Designing a minibinder against the terminase small subunit of Frigoriglobus tundricola

A leucine stands in the middle of this site on the terminase small subunit of Frigoriglobus tundricola, on a helix that mixes hydrophobic and charged side chains. The starting binder, 73 residues long, lays two helices against it and also reaches a nearby target loop.

Target sequence: MALNSRQLRFIAAYLQGLREGTPCATTAYLSAGYRASRESAHASASRLLASEPVQQLVRPAAQAIEAARLQQVRGLEAMRDQIMEQYGSAPVHTE

Starting binder: SKEEKEAKLKEIQRLNRQAEKQYREVKRAAKRFTGPDGPTPEDAAKLLRKIEEALEIQRELRRARREFMKLLA

Structure prediction before any mutation:
């Protein structure tokens, strides 16, 4: 199950798109150096992305990217709670 | 459609950049709470507003990604 250098370039390009919020298998396929028309590259890129050797690397990395985003949300919520506990917000009088 | 997919991708890209920017701004503002004078209630309120704005962008980003997955289905 060894990945060649072109497949590794595909994975890196796909994950970079994922970090930027715009993953695109076709773009990653062409940027990795595969010679294909954009139309035929769509099908080939989808097949390569779905392949088990590629998914063994992409899936954990994609999960790590998503987990980092969740940690940002959790960190923001914890910071808000800490400020509220220590400083509070001024009560607003309501009728 | 291809136009709807492309528009949604651009929206996600913008929201992702904004989410990262706002997260950095919150962290920078929070460091000011360690100053020698400490935070005023006004400073604490400003930080809380920044945190709420950052959380709102995170919710918008999550929603935009969910809508994009619907376009792929």
């Amino acid at each position: 199950m060894a990945l060649n250098s072109r497949q590794l370039r595909f994975i890196a390009a796909y994950l970079q798109g994922l970090r930027e919020g715009t993953p695109c298998a076709t773009t990653a396929y062409l940027s990795a150096g595969y010679r294909a028309s954009r139309e035929s590259a769509h099908a080939s890129a989808s097949r390569l992305l779905a392949s088990e050797p590629v998914q063994q690397l992409v899936r954990p990395a994609a999960q790590a990217i998503e987990a980092a985003r969740l940690q940002q949300v959790r960190g923001l919520e914890a910071m808000r709670d800490q400020i509220m506990e220590q400083y509070g917000s001024a009560p607003v009088h309501t009728e | 459609s291809k136009e709807e997919k492309e528009a949604k991708l651009k929206e996600i890209q913008r929201l992702n950049r904004q989410a990262e920017k706002q997260y950095r701004e919150v962290k920078r503002a929070a460091k000011r709470f360690t100053g020698p004078d400490g935070p005023t209630p006004e400073d604490a309120a400003k930080l809380l507003r920044k945190i709420e704005e950052a959380l709102e962008i995170q919710r918008e980003l999550r929603r935009a990604r969910r809508e994009f997955m619907k376009l792929l289905a």

That leucine is target L76, surrounded by binder Y23 and V26 from helix 1 and I51, A54 and L55 from helix 2. All structures and binding effects described here are computed, not measured. Every mutation is in the binder, and each variant is built on and compared with the best design so far.

1. Will E20D and R65K let the binder engage the target more strongly? Prediction: Yes, more strongly. On helix 1, the shorter D20 keeps the hydrogen bond to target Q72 and adds a salt bridge to target R69. On helix 2, K65 behaves like the arginine it replaces, pairing with target E66 while lying near the like charge of target R69. The added polar contact is a plausible cause, though neither mutation is tested alone. Both are carried forward.

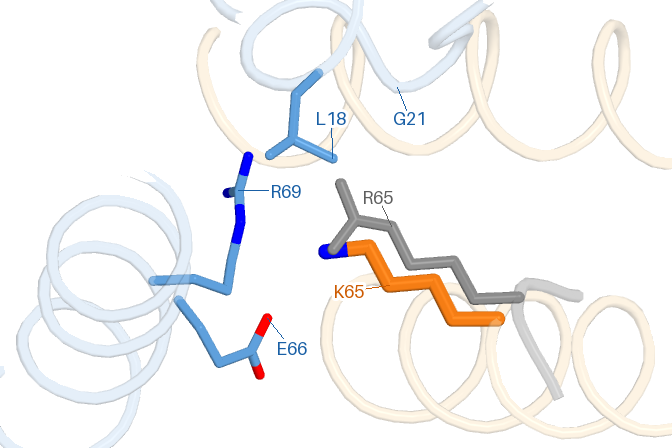
R65K near target L18, G21, E66 and R69, with the old side chain gray, the new one orange and target residues blue. Dashes in these pictures mark polar contacts in a single prediction; some don't hold up in repeat predictions, and the text doesn't count them.

2. How should the L47W, Q58V, R59N variant rank against the best design so far? Prediction: Below it. All three lie on helix 2. W47 reaches target M79 as well as I83, and position 59 has no lasting contact either way. V58 still rests against target V73 but cannot hydrogen-bond to target Q72, and binder D20 loses its bond to that glutamine too. The lost polar contacts may outweigh the extra packing.

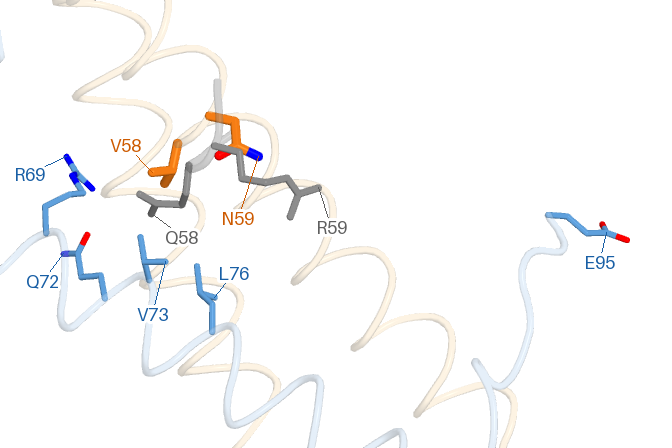
Q58V and R59N, with target R69, Q72, V73 and L76.

3. Is binding diminished in the I12V, A19R, E52R variant? Prediction: Yes, diminished. Position 12 on helix 1 moves from target G21 to T22, binder R19 loses alanine's faint contact with target R69 and Q72, and R52 on helix 2 only grazes target M84. The binder shifts, and its N16 trades a backbone hydrogen bond at target R19 for one at target E20 while letting go of target R69. This rearrangement may be the cost.

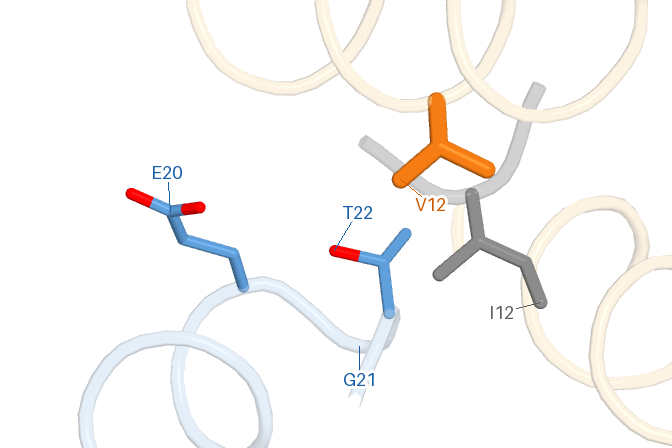
I12V beside target E20, G21 and T22.

4. Will E52R and R59E strengthen the binder's hold? Prediction: No, it holds about as strongly. R52 again brushes target M84, and position 59 stays free of the target, so these charge reversals have little to act on. This suggests that the previous loss owes more to I12V or A19R than to E52R. Neither reversal is kept.

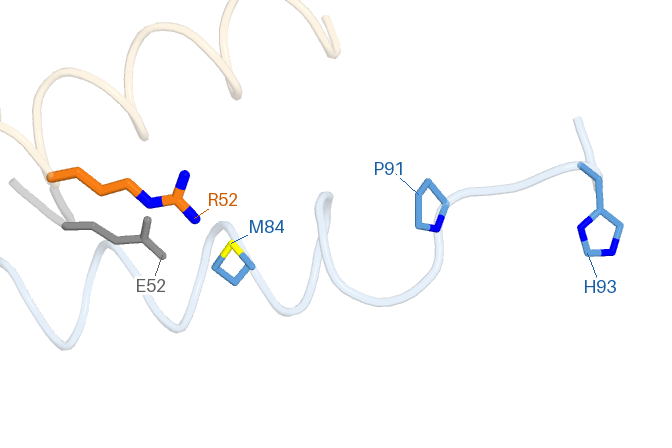
E52R, with target M84, P91 and H93.

5. Where should the K2R, I12T, Q13R variant rank in binding the target? Prediction: Far above the best design so far. On helix 1, R2 makes no lasting contact, while T12 touches target T22 as well as G21. Where Q13 simply leaned on target T22, R13 hydrogen-bonds to it and lies along target E20, forming a salt bridge. Binder K65, F68 and M69 also settle against target G21, T22 and P23, respectively. A closer fit around this loop probably explains the gain, and all three mutations are kept.

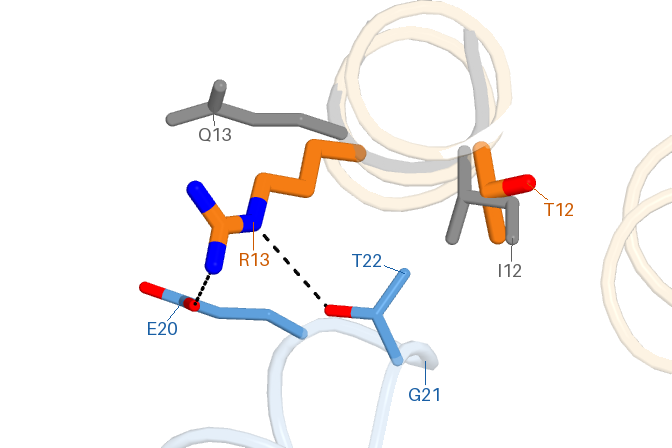
Q13R and I12T beside target E20, G21 and T22, with the old binder laid onto the new pose.

6. Is binding diminished in the E52D, Q58R variant? Prediction: Yes, greatly. Either acid at position 52 only skims target R80. R58 retains the contacts with target Q72 and V73 but loses glutamine's hydrogen bond to target R69, which also parts from binder N16 and D20. Binder T12 leaves target G21 as well. A new positive charge may be pushing the target arginine away from its partners.

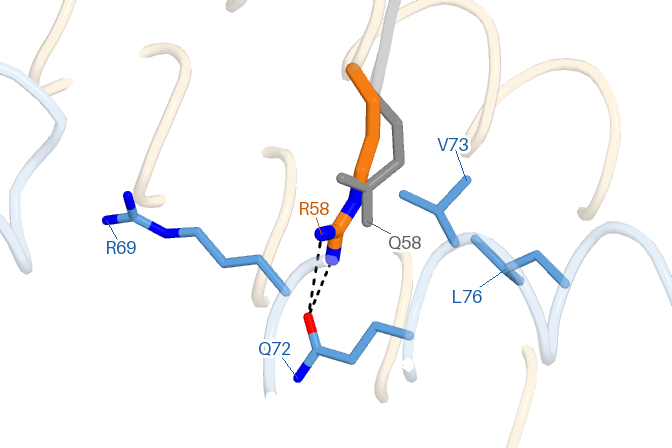
Q58R among target R69, Q72, V73 and L76.

7. Will D20Y, A45V and L48K let the binder engage more strongly? Prediction: No, far less strongly. Y20 gives up the salt bridge to target R69 and the hydrogen bond to target Q72, which it now hardly reaches. On helix 2, position 45 remains out of contact, and K48 keeps target M84 but loses leucine's packing against target R80, an unfavorable neighbor for a lysine. Either loss could contribute.

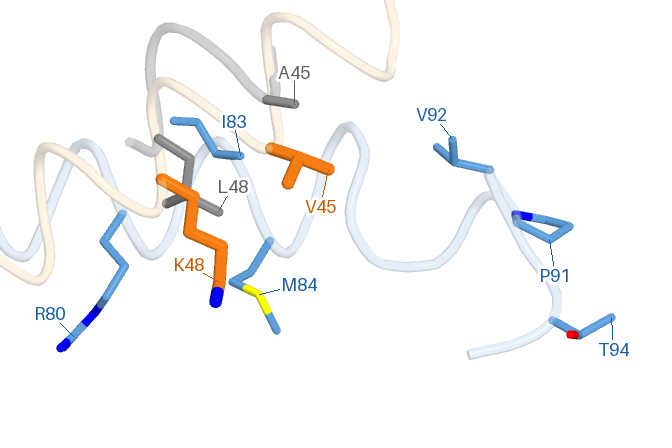
L48K and A45V, with target R80, I83 and M84.

8. How should the P41I, R49I, A54I variant rank against the best design so far? Prediction: Far below it. Positions 41 and 49 on helix 2 engage nothing on the target before or after. I54 meets target L76 as alanine did, but binder V26 loses that leucine, and binder R13 and Q58 lose hydrogen bonds to target T22 and R69. The larger side chain may crowd a snug spot, though effects of the other mutations on the fold cannot be excluded.

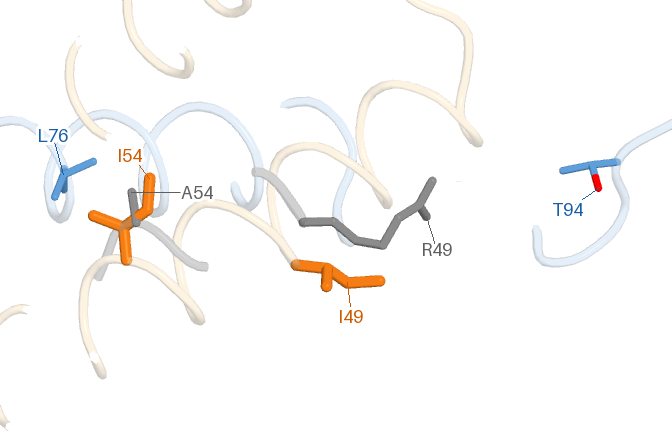
A54I and R49I, with target L76 and T94.

9. Do T12S, P39V and L55K diminish binding? Prediction: Yes, greatly. S12 exchanges packing against target G21 and T22 for a hydrogen bond to the G21 backbone. In the binder's loop, V39 touches target Y87 as proline did. K55 keeps target L76 but loses packing with target E77 and R80, and puts a positive charge near that arginine. Lost packing and repulsion are likely contributors.

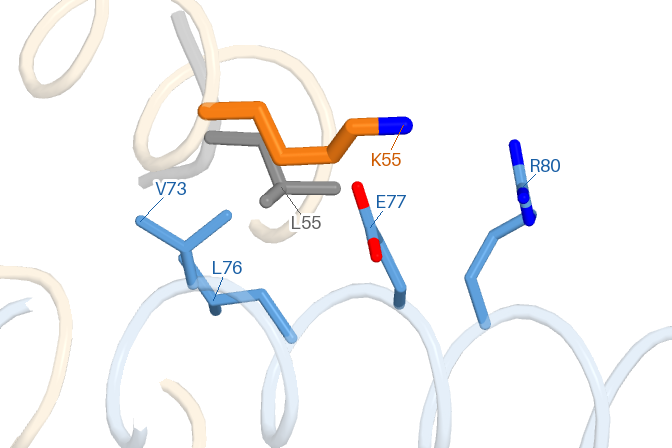
L55K facing target V73, L76, E77 and R80.

10. Will K5E, A64S and L72V let the binder engage the target more strongly? Prediction: Yes, more strongly. Early in helix 1, where lysine had no partner, E5 forms a salt bridge with target R38, although binder R2 now lies near that positive charge too. On helix 2, position 64 stays out of contact and V72 preserves the packing against target C24. The new charge pair is the most visible explanation, and all three mutations go forward.

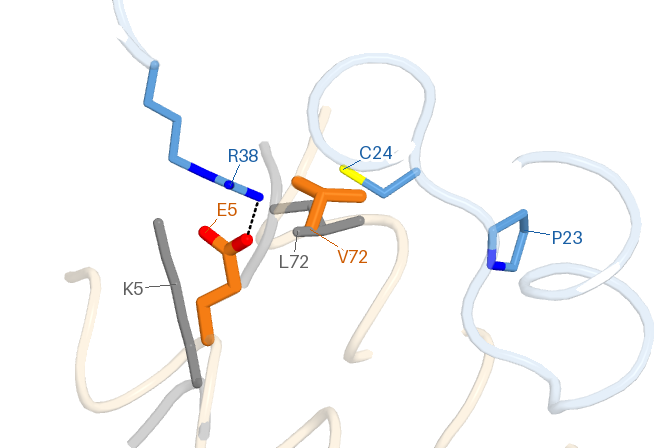
L72V and K5E, with target P23, C24 and R38.

11. Where should the K27Q, R49K variant rank? Prediction: Level with the best design so far. Q27 on helix 1 gives up only a glancing contact with target M79, and position 49 has none to lose. The interface hardly changes, and the mutations are not kept.

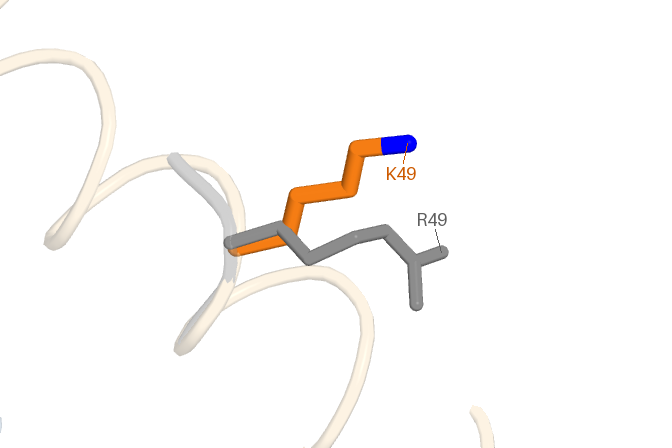
R49K, with no target residue close enough to be drawn.

12. Is binding diminished in the E52Q, M69Y variant? Prediction: Yes, diminished. Q52 loses a faint contact with target R80, and Y69, late in helix 2, loses methionine's packing against target P23. Binder K65 regains a salt bridge to target E66, apparently without making up the difference. A bulky, rigid ring may fit poorly beside the target loop, but the contacts do not settle the cause.

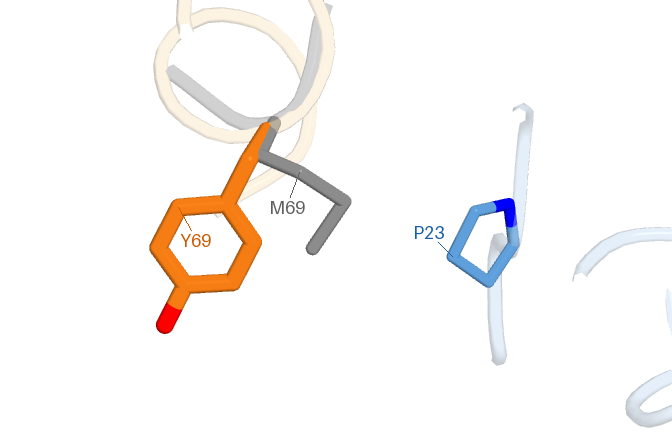
M69Y near target P23.

13. Will Y23N, A54V and V72W tighten the binder's grip? Prediction: No, it becomes far weaker. The small N23 still meets target Q72 but no longer covers target L76 as the aromatic ring did. V54 keeps contact with that leucine while adding bulk, and W72 loses target C24. Binder D20 and L61 also let go of target Q72 and R69, respectively. Lost packing and crowding may both play a part.

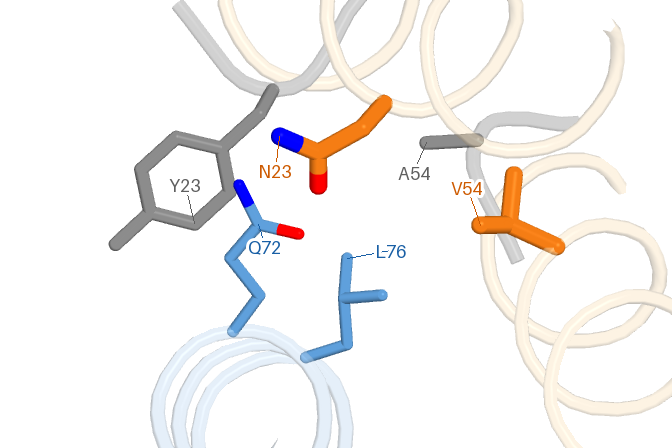
Y23N and A54V beside target Q72 and L76.

14. How should the A54L, K65P, M69S variant rank against the best design so far? Prediction: Far below it. L54 still touches target L76, but P65 and S69 lose target G21 and P23. The binder shifts, breaking the salt bridge from its D20 to target R69 and the bond from its N16 to the backbone of target R19. Proline may distort helix 2, and position 54 may again be crowded.

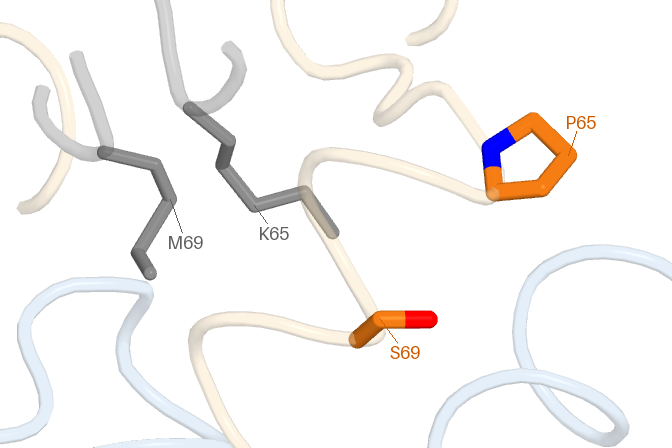
K65P and M69S, with the old binder laid onto the new pose and no target residue near enough to draw.

15. Is binding diminished in the E3A, D20N, E52L variant? Prediction: No, it is about the same. Position 3 stays clear of the target. N20 hydrogen-bonds to target R69 and Q72, replacing the salt bridge with a neutral link, and L52 rests against target R80, which glutamate only brushed. Hydrogen bonding may be enough at position 20, or the new packing may offset a loss. The best design so far is unchanged.

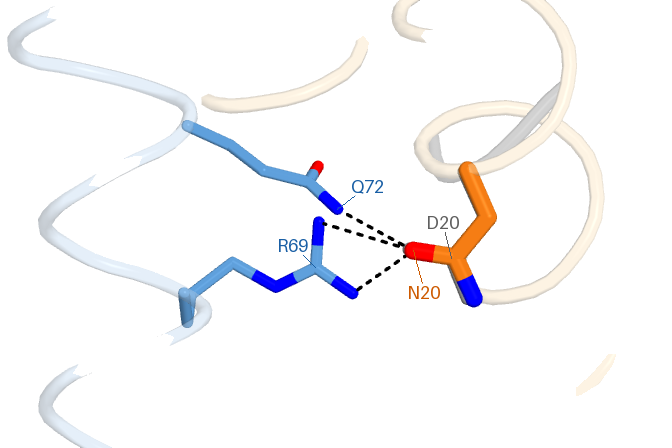
D20N with target R69 and Q72.

16. Will L55E and K65N let the binder engage more strongly? Prediction: No, far less strongly. E55 keeps target L76 and gains a salt bridge to target R80, but loses leucine's packing against target E77 and R80. N65 swaps packing against target G21 for a bond to its backbone. Binder R13 also loses packing with target E20, and binder Q58 its bond to target R69. Variants with either charge at position 55 fare badly, suggesting that hydrophobic coverage matters more there than charge pairing.

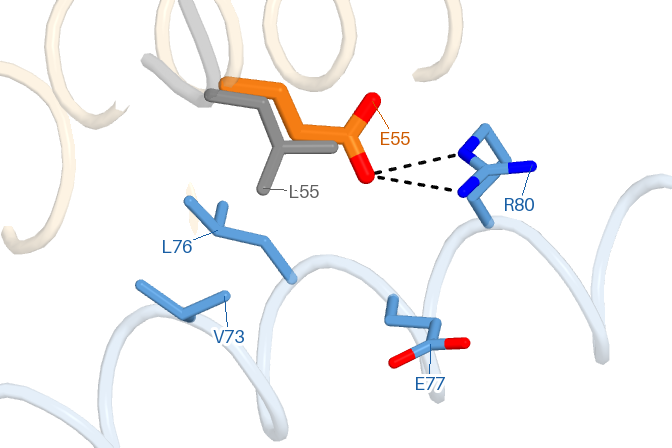
L55E facing target V73, L76, E77 and R80.

17. Where should the Y23L, L48K variant rank? Prediction: Far below the best design so far. L23 retains tyrosine's contacts with target Q72 and L76, whereas K48 again keeps target M84 and loses target R80. Farther away, binder N16 loses its bond to the backbone of target R19. Both variants containing L48K drop sharply, which casts suspicion on the lysine without isolating it.

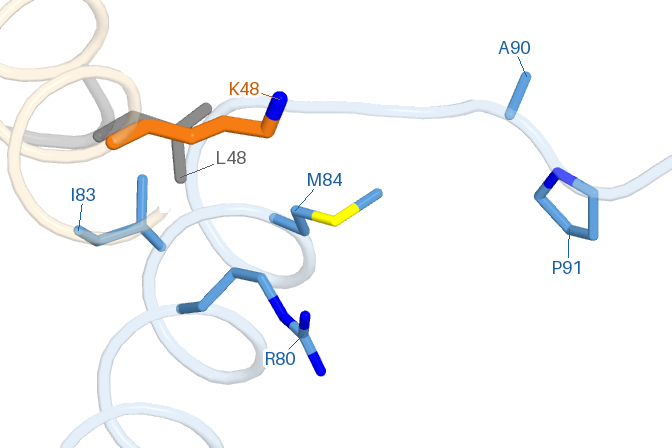
L48K among target R80, I83, M84 and A90.

18. Do R2E, F33M and M69T diminish binding? Prediction: No, it is about the same. E2 removes the like charge near target R38 without pairing with it, and position 33 on helix 1 has no lasting contact either way. T69 loses target P23, so that contact is either dispensable or balanced by the relieved repulsion. These mutations are not kept.

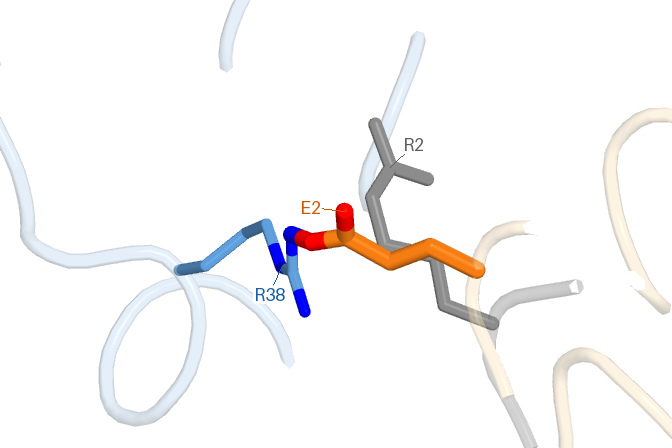
R2E near target R38.

The best design overall is variant 10, predicted to bind far better than the start, with a confidently modelled interface. It carries K2R, K5E, I12T, Q13R, E20D, A64S, R65K and L72V.

Final binder: SREEEEAKLKETRRLNRQADKQYREVKRAAKRFTGPDGPTPEDAAKLLRKIEEALEIQRELRRSKREFMKLVA

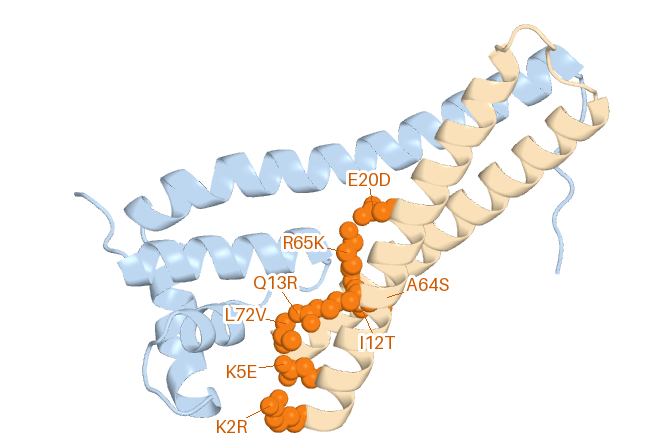
The whole final complex, with the target pale blue, the binder pale orange and side chains that differ from the start as orange spheres.

What does this target want from a binder? Because the mutations come in groups, the preferences at single positions are inferences. Along the target helix from L76 to Y87, the predictions favor a largely hydrophobic face made of binder Y23, V26, A44, L47, L48, I51, A54 and L55. Alanine suits position 54, and leucines at 48 and 55 suit the nonpolar stem of target R80.

Beside that face, they favor compact hydrogen-bonding partners for target R69 and Q72: binder N16, Q58, and aspartate or asparagine at 20. Around the target loop, they favor binder T12 against target G21 and T22, binder R13 paired with target E20, and packing from binder K65, F68 and V72. An acid at binder position 5 complements target R38.

The predictions disfavor variants with extra bulk at binder position 54, lysine at 48, either charge at 55, valine or arginine at 58, or proline at 65. The same holds for those with asparagine at 23 or large aromatic rings at 20, 69 or 72. New salt bridges appear most useful when the existing packing survives alongside them.